Client: Which surface of the target does this antibody Fv cover?

Consultant: It lies across a strand-rich face of ubiquitin-related modifier 1, including the N-terminus and neighbouring loops, where charged and nonpolar side chains sit together. All structures and outcomes here are computational predictions, and none has been measured.

Client: Here is the target: MSLPVKLEFLTNSCKSGGLDVIFGGERYHKISLESNTDGSPVKLRDLIKYIVDNMIKDEKDINVFLENGTIRPGILTLINDTDWELEGEEEYELEAGDVIAFTSTLHGG

And here is the starting design: VH: EVQLLESGPGLVKPSQTLSLTCTVSGGSDIRDDVLLSWIRQHPGKGLEWIGYIFHGEITEYNPSLKSRVAMSVDTSKNQFSLTLSSVTAADTAVYYCAREVLIYLPEIIWGQGTLVTVSS VL: DIQMTQSPSSLSASVGDRVTIACRASQSISGWLNWYQQKPGKAPKLLIYAASNLQSGVPSRFSGSGSGTDFTLTISSVRPEDFATYFCQQDASSPWTFGQGTKVDIK

Backbone model:
């Protein structure tokens, strides 16, 4: 069973180039996340892995998105407009139709 | 090339159940990573989203219609269906099915539409 | 429900004119806005997705811009085949909703 999820890759600055640049300039994506084979809930950490494995095409760009194995501190992560820290961060269990937004405050700079 | 075709009765009497089927042809399996929707267009007016079914299991219906709507998928026939119960003249519209693929580049394809008139 | 309001409801243009259609959402939809073209007796055809991304096969004279609540579809130089009705549609939140449409007629 797969989940439909919406992703936003945004920039909080007027500078040219934002987080969307590492995704080919496309800010808004609808994706389908596959269920875990053991039936466990699909979590935000599974989405992060999906993004790294399937959506970041240039390996050097991974460091624009991740630091120390998780989302870079300079990226604001929102789950349905709520800061992910309030929803359990990587442990958040995704639901069909969720909107996950990643906003870079400093990119290309 | 993927094509969608709506089928069902063109005339339905008030209080009856409207049943429509959308057949998907010329392409990929309708089970995988596709969002299958019904939309209707009232005469001389705008478009109204009815709902979707995703992966054959997850449904979302317009709250204004939720109590009267059901959707289902028949993967063996590459078809998905809409039922709308207790119809009135207000349900007269052209009904469209649509398919959105969620894996790669967005692709949204609509059927040609079928007119359903609710009249005594 | 998020209401989508288009302006104008209709307009007349000559071939070669620049046409601009506005769409306003009653609350923020971020960039989750699609533009459709519909000719009489036909299903709507997707032109623009995610506010500004041109669908494959759509001529480059079509463009979209905006985010939040205010969006614009532009046809840089109208051609005879562009005389149609145009709809904006949000897919940010359920229920998905459409604008009332803008009819573009030949002058």
């Amino acid at each position: 069973m797969s989940l439909p999820v919406k992703l936003e890759f945004l920039t909080n600055s007027c500078k040219s180039g934002g987080l969307d640049v590492i995704f080919g300039g496309e800010r808004y994506h609808k994706i389908s996340l596959e269920s875990n084979t053991d039936g466990s809930p699909v979590k935000l950490r599974d989405l992060i892995k999906y993004i790294v494995d399937n959506m970041i095409k240039d390996e050097k760009d991974i460091n624009v998105f991740l630091e120390n194995g998780t989302i870079r501190p300079g990226i604001l992560t929102l789950i349905n407009d709520t800061d992910w820290e309030l929803e359990g961060e990587e442990e958040y269990e995704l639901e069909a139709g969720d909107v996950i937004a990643f906003t870079s405050t400093l990119h290309g700079g | 090339e993927v094509q969608l075709l709506e089928s069902g009765p063109g005339l339905v009497k008030p209080s009856q159940t409207l049943s429509l089927t959308c057949t998907v042809s010329g392409g990929s399996d309708i089970r995988d990573d596709v969002l299958l929707s019904w939309i209707r267009q009232h005469p001389g007016k705008g478009l109204e989203w009815i709902g979707y079914i995703f992966h054959g299991e997850i449904t979302e219906y317009n709250p204004s219609l939720k109590s009267r709507v059901a959707m289902s998928v028949d993967t063996s026939k590459n078809q998905f269906s809409l039922t709308l119960s207790s119809v009135t003249a207000a349900d007269t519209a052209v009904y469209y099915c649509a398919r959105e693929v969620l894996i790669y580049l967005p692709e949204i394809i609509w059927g040609q539409g079928t007119l359903v008139t609710v009249s005594s | 429900d998020i209401q989508m309001t288009q302006s104008p409801s209709s307009l007349s243009a000559s071939v070669g004119d620049r046409v601009t259609i506005a769409c306003r959402a009653s609350q923020s939809i971020s960039g989750w806005l699609n533009w459709y073209q519909q000719k009489p007796g036909k299903a709507p055809k997707l032109l623009i997705y995610a506010a500004s991304n041109l669908q494959s096969g759509v001529p480059s004279r079509f463009s979209g811009s905006g985010s939040g609540t205010d969006f614009t579809l532009t046809i840089s130089s109208v051609r005879p085949e562009d005389f149609a009705t145009y709809f904006c549609q949000q897919d940010a939140s359920s229920p998905w909703t459409f604008g009332q449409g803008t009819k573009v007629d030949i002058k």

Numbering is sequential along each chain, not by an antibody scheme. What comes of light-chain Trp96Tyr, in CDR-L3?

Consultant: It is superior by the score and becomes the parent, the design that the next substitution is made on and compared with. Tryptophan only grazes target Lys30, whereas tyrosine hydrogen-bonds to target Lys6, which gives up its bond to the backbone of light-chain Ala92. A hydroxyl-tipped ring probably suits these lysines better than the bulkier indole.

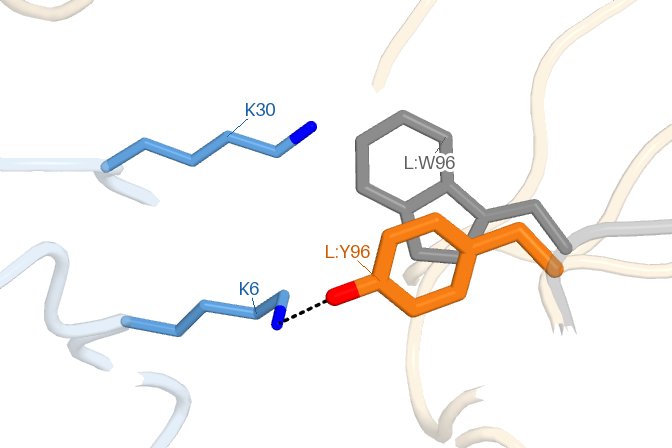
Light-chain Trp96Tyr with target Lys6 and Lys30, showing the old side chain in gray, the new one in orange and target residues in blue. In every panel, a dashed line is a polar contact in that particular model; the text goes by what most predictions agree on, which may be fewer bonds.

Client: And light-chain Ser30Asp, in CDR-L1?

Consultant: By the score it is far inferior, so the parent stands. Serine hydrogen-bonds to target Glu8 and Tyr28. The variant cannot be placed reliably on the target, so its contacts are unknown, but trading a small hydrogen-bond donor for a negative charge beside Glu8 is a plausible cause.

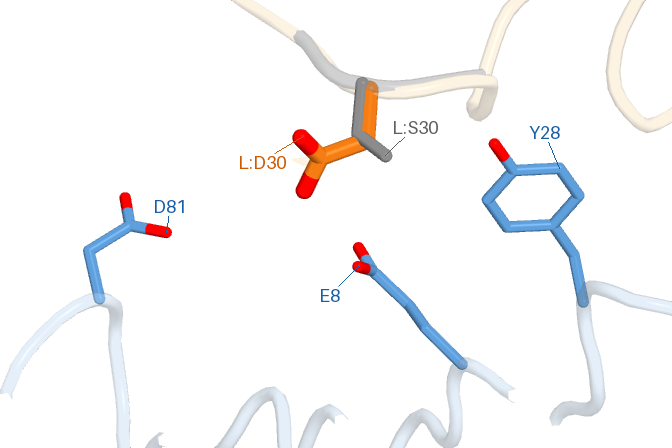
Light-chain Ser30Asp, laid onto the parent's pose, with target Glu8, Tyr28 and Asp81.

Client: How does light-chain Asp91Thr fare, in CDR-L3?

Consultant: It too is far inferior by the score and is dropped. Aspartate forms a salt bridge with target Lys30, which neutral threonine cannot supply. That loss is the likely cost, although the prediction yields no trustworthy arrangement of the complex.

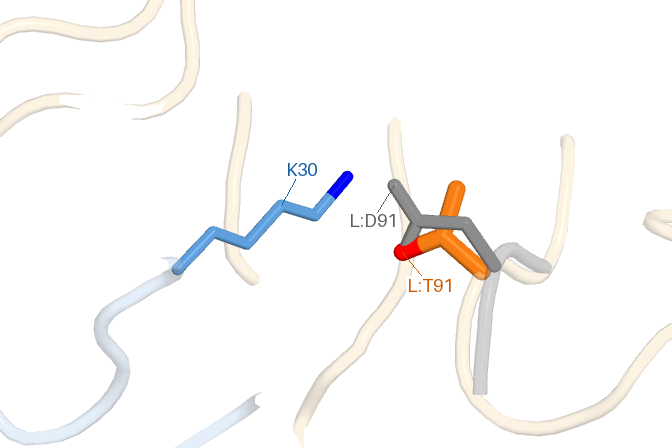
Light-chain Asp91Thr, superimposed on the parent's pose, with target Lys30.

Client: What about light-chain Ser30Gln?

Consultant: The result is inferior by the score, and serine stays. Glutamine rests against target Glu8 and Tyr28 but loses serine's hydrogen bonds to them. Together with the aspartate round, this suggests that the site prefers a small hydroxyl, and that being neutral and polar is not enough.

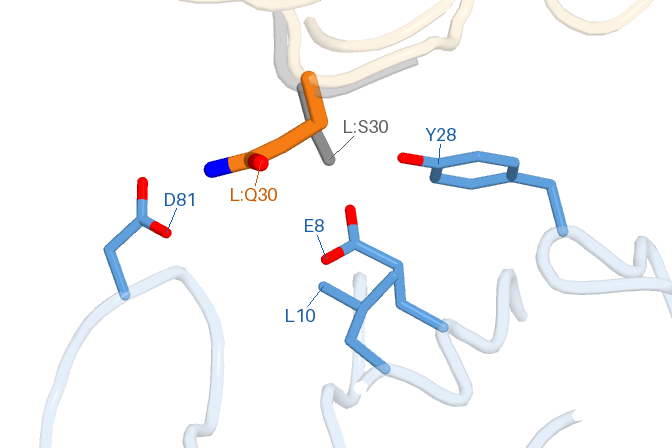
Light-chain Ser30Gln with target Glu8, Leu10, Tyr28 and Asp81.

Client: What does heavy-chain Glu60Tyr do, in CDR-H2?

Consultant: It is inferior to the parent by the score and is not kept. Glutamate scarcely reaches target Ala96, while tyrosine hydrogen-bonds to that residue's backbone. Elsewhere, target Lys6 switches from light-chain Tyr96 back to the backbone of light-chain Ala92. That indirect change may outweigh the local gain.

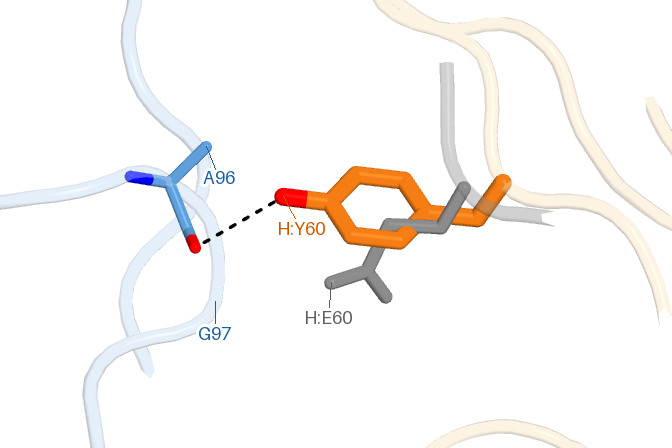
Heavy-chain Glu60Tyr with target Ala96 and Gly97.

Client: And light-chain Asn53Ser, in CDR-L2?

Consultant: The two are about level by the score, so asparagine remains. Its hydrogen bond to target Glu26 gives way to a marginal contact from the shorter serine. The bond seems to be worth little, perhaps because water can replace it.

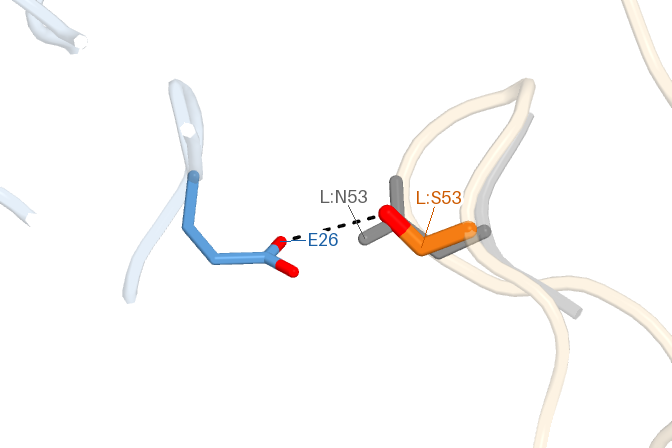
Light-chain Asn53Ser with target Glu26.

Client: What happens with heavy-chain His55Asp, in CDR-H2?

Consultant: The score hardly moves, and the parent is retained. Histidine leans on target Ser2 and hydrogen-bonds to it, while aspartate bonds to the Ser2 backbone. One polar contact apparently stands in for the other.

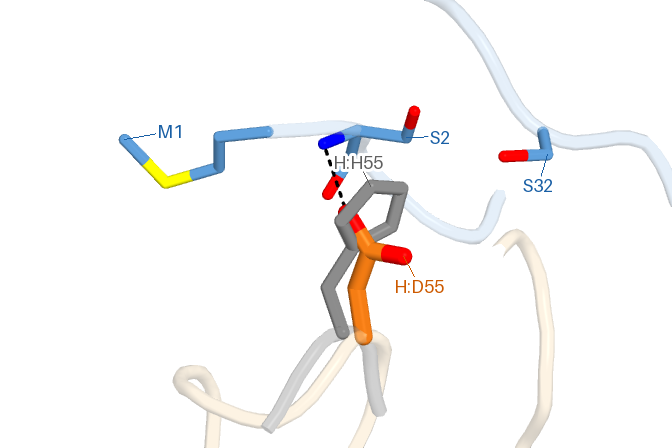
Heavy-chain His55Asp with target Met1, Ser2 and Ser32.

Client: How about its neighbour, heavy-chain Phe54Asn?

Consultant: This substitution is superior by the score and joins light-chain Tyr96 in the parent. Phenylalanine lies against target Ser2, Leu3 and Pro4, whereas asparagine hydrogen-bonds to the Ser2 backbone. Heavy-chain Tyr52 and Ile58 now settle against Pro4, and heavy-chain His55 stops pressing on Ser2. Removing the large ring may let the loop fit the target's first strand more closely, with neighbours taking over the nonpolar contact.

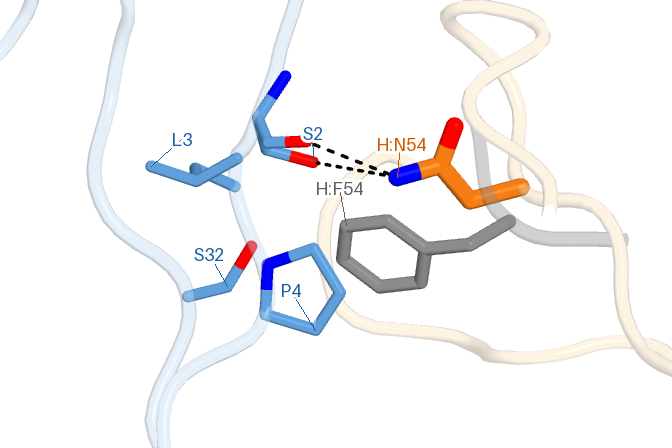
Heavy-chain Phe54Asn with target Ser2, Leu3, Pro4 and Ser32.

Client: What comes of light-chain Ala92Arg, in CDR-L3?

Consultant: It is far superior by the score and is carried forward. Alanine only brushes target Lys6 and Val99. Arginine forms salt bridges with target Glu8 and Asp81 and lies against Val99. Meanwhile heavy-chain Glu60 comes to rest on target Ala96, and light-chain Ser30 trades its hydrogen bond to target Tyr28 for simple packing. The gain probably comes from a long side chain that covers a nonpolar spot while delivering positive charge to an acidic patch beyond alanine's reach.

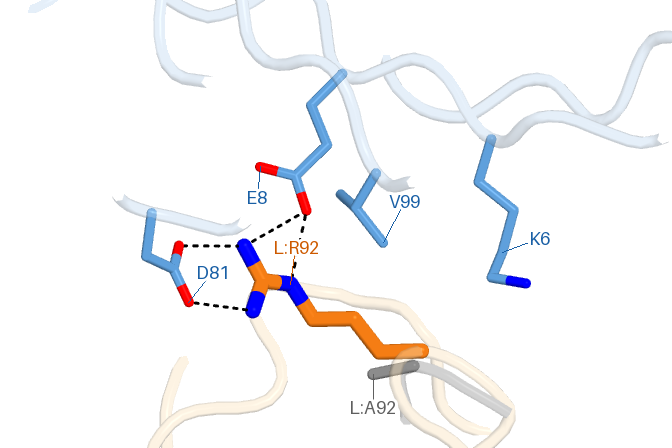
Light-chain Ala92Arg with target Lys6, Glu8, Asp81 and Val99.

Client: And heavy-chain Gly56Thr, in CDR-H2?

Consultant: This round is roughly a tie by the score, so glycine stays. Glycine makes only slight contact with target Met1, while threonine sits against Met1 and Ser2 and hydrogen-bonds to the Ser2 backbone. The contacts do not explain why these additions bring no benefit.

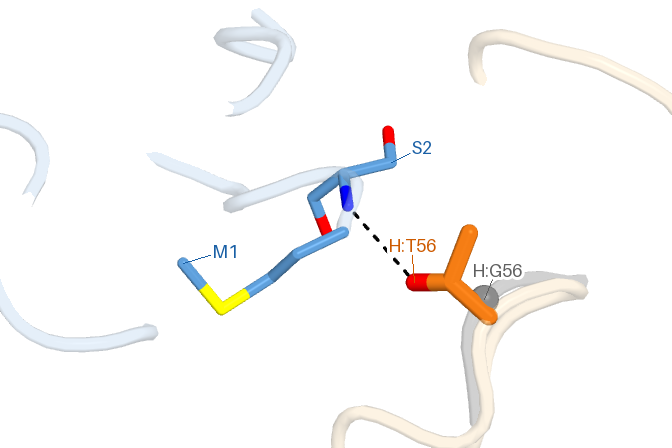
Heavy-chain Gly56Thr with target Met1 and Ser2.

Client: How does heavy-chain Tyr104Phe compare, in CDR-H3?

Consultant: It is about equal by the score and is not adopted. Neither ring holds a lasting contact with the target, so the hydroxyl appears to have no interface role to lose.

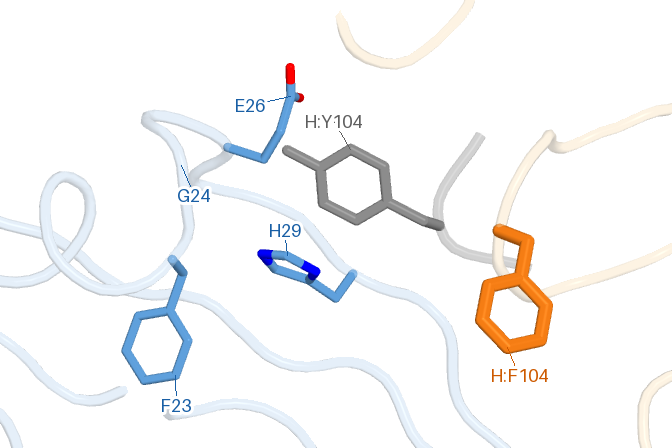
Heavy-chain Tyr104Phe with target Phe23, Gly24, Glu26 and His29.

Client: What about heavy-chain Tyr52Arg, in CDR-H2?

Consultant: Arginine is inferior by the score, and the parent keeps tyrosine. The ring's packing against target Pro4 is lost, and a positive charge ends up close to target Lys6. Aromatic rings generally pair well with proline and like charges repel, so both changes probably hurt.

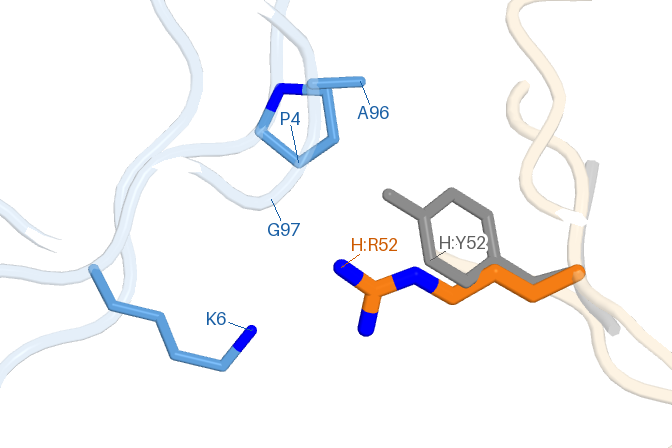
Heavy-chain Tyr52Arg with target Pro4, Lys6, Ala96 and Gly97.

Client: And heavy-chain Tyr104Thr?

Consultant: The score is essentially unchanged, and the parent stands. The small, branched threonine has no persistent target contact, just as tyrosine has none, which suggests that the ring is dispensable too.

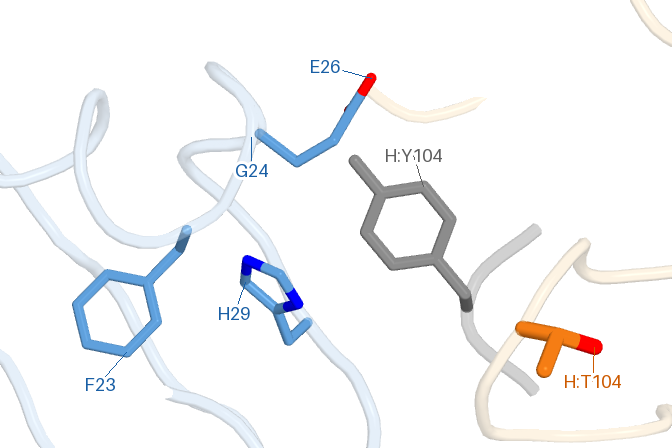
Heavy-chain Tyr104Thr with target Phe23, Gly24, Glu26 and His29.

Client: What does heavy-chain Tyr104Ser do?

Consultant: It is also on a par with the parent by the score, so tyrosine remains. Neither residue engages the target consistently. With phenylalanine, threonine and serine all tolerated, this side chain seems to lie outside the working interface.

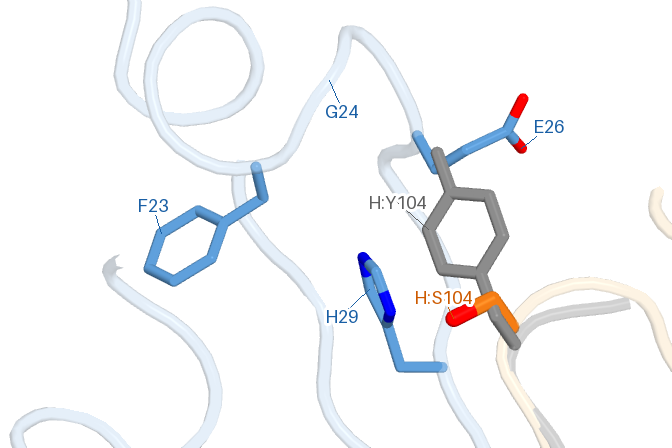
Heavy-chain Tyr104Ser with target Phe23, Gly24, Glu26 and His29.

Client: How does heavy-chain Ile30Thr fare, in CDR-H1?

Consultant: It makes no real difference by the score and is left out. Neither isoleucine nor threonine stays in touch with the target, which is probably why the added polarity matters so little.

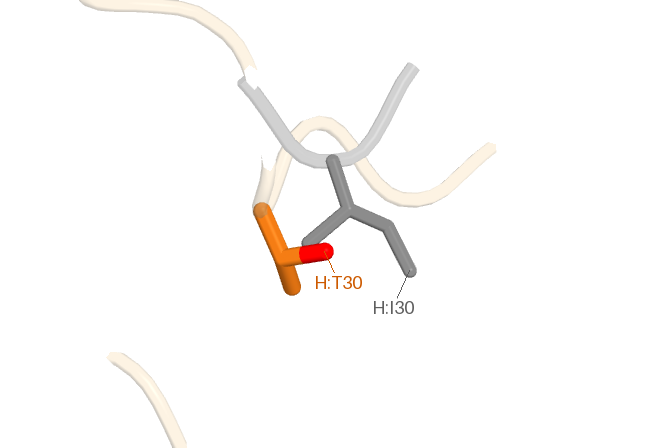
Heavy-chain Ile30Thr, with no target residue close enough to be drawn.

Client: Which design is best overall?

Consultant: The one carrying light-chain Trp96Tyr, heavy-chain Phe54Asn and light-chain Ala92Arg. It is far superior to the start by the score, and its interface is predicted with confidence. Its sequence is: VH: EVQLLESGPGLVKPSQTLSLTCTVSGGSDIRDDVLLSWIRQHPGKGLEWIGYINHGEITEYNPSLKSRVAMSVDTSKNQFSLTLSSVTAADTAVYYCAREVLIYLPEIIWGQGTLVTVSS VL: DIQMTQSPSSLSASVGDRVTIACRASQSISGWLNWYQQKPGKAPKLLIYAASNLQSGVPSRFSGSGSGTDFTLTISSVRPEDFATYFCQQDRSSPYTFGQGTKVDIK

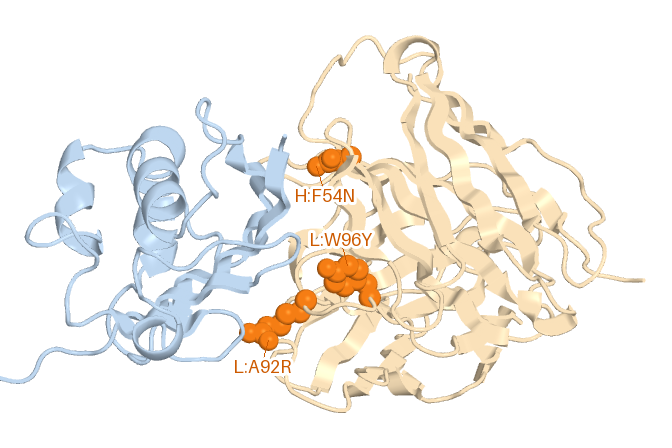
The whole final complex, with the target in pale blue, the binder in pale orange and the side chains that differ from the start as orange spheres.

Client: So what does this target want from a binder?

Consultant: The predictions favor charges matched to each patch: light-chain Arg92 for target Glu8 and Asp81, and the acidic light-chain Asp91 for target Lys30. They also favor well-placed hydroxyls, with the small light-chain Ser30 beside Glu8 and light-chain Tyr96 reaching target Lys6. Heavy-chain Glu100 pairs with Lys30 as well, and light-chain Trp32 spreads over target Lys6, Glu8 and Tyr28 through Lys30, although no round tests either.

Near the target's N-terminus, they favor a compact polar residue, heavy-chain Asn54, for the Ser2 backbone, and an aromatic ring, heavy-chain Tyr52, against Pro4. They disfavor an acid or a longer side chain at light-chain 30, loss of the acid at light-chain 91, a positive charge at heavy-chain 52 and tyrosine at heavy-chain 60. The substitutions tried at light-chain 53 and heavy-chain 30, 55, 56 and 104 change little, and an extra contact alone does not ensure stronger predicted binding.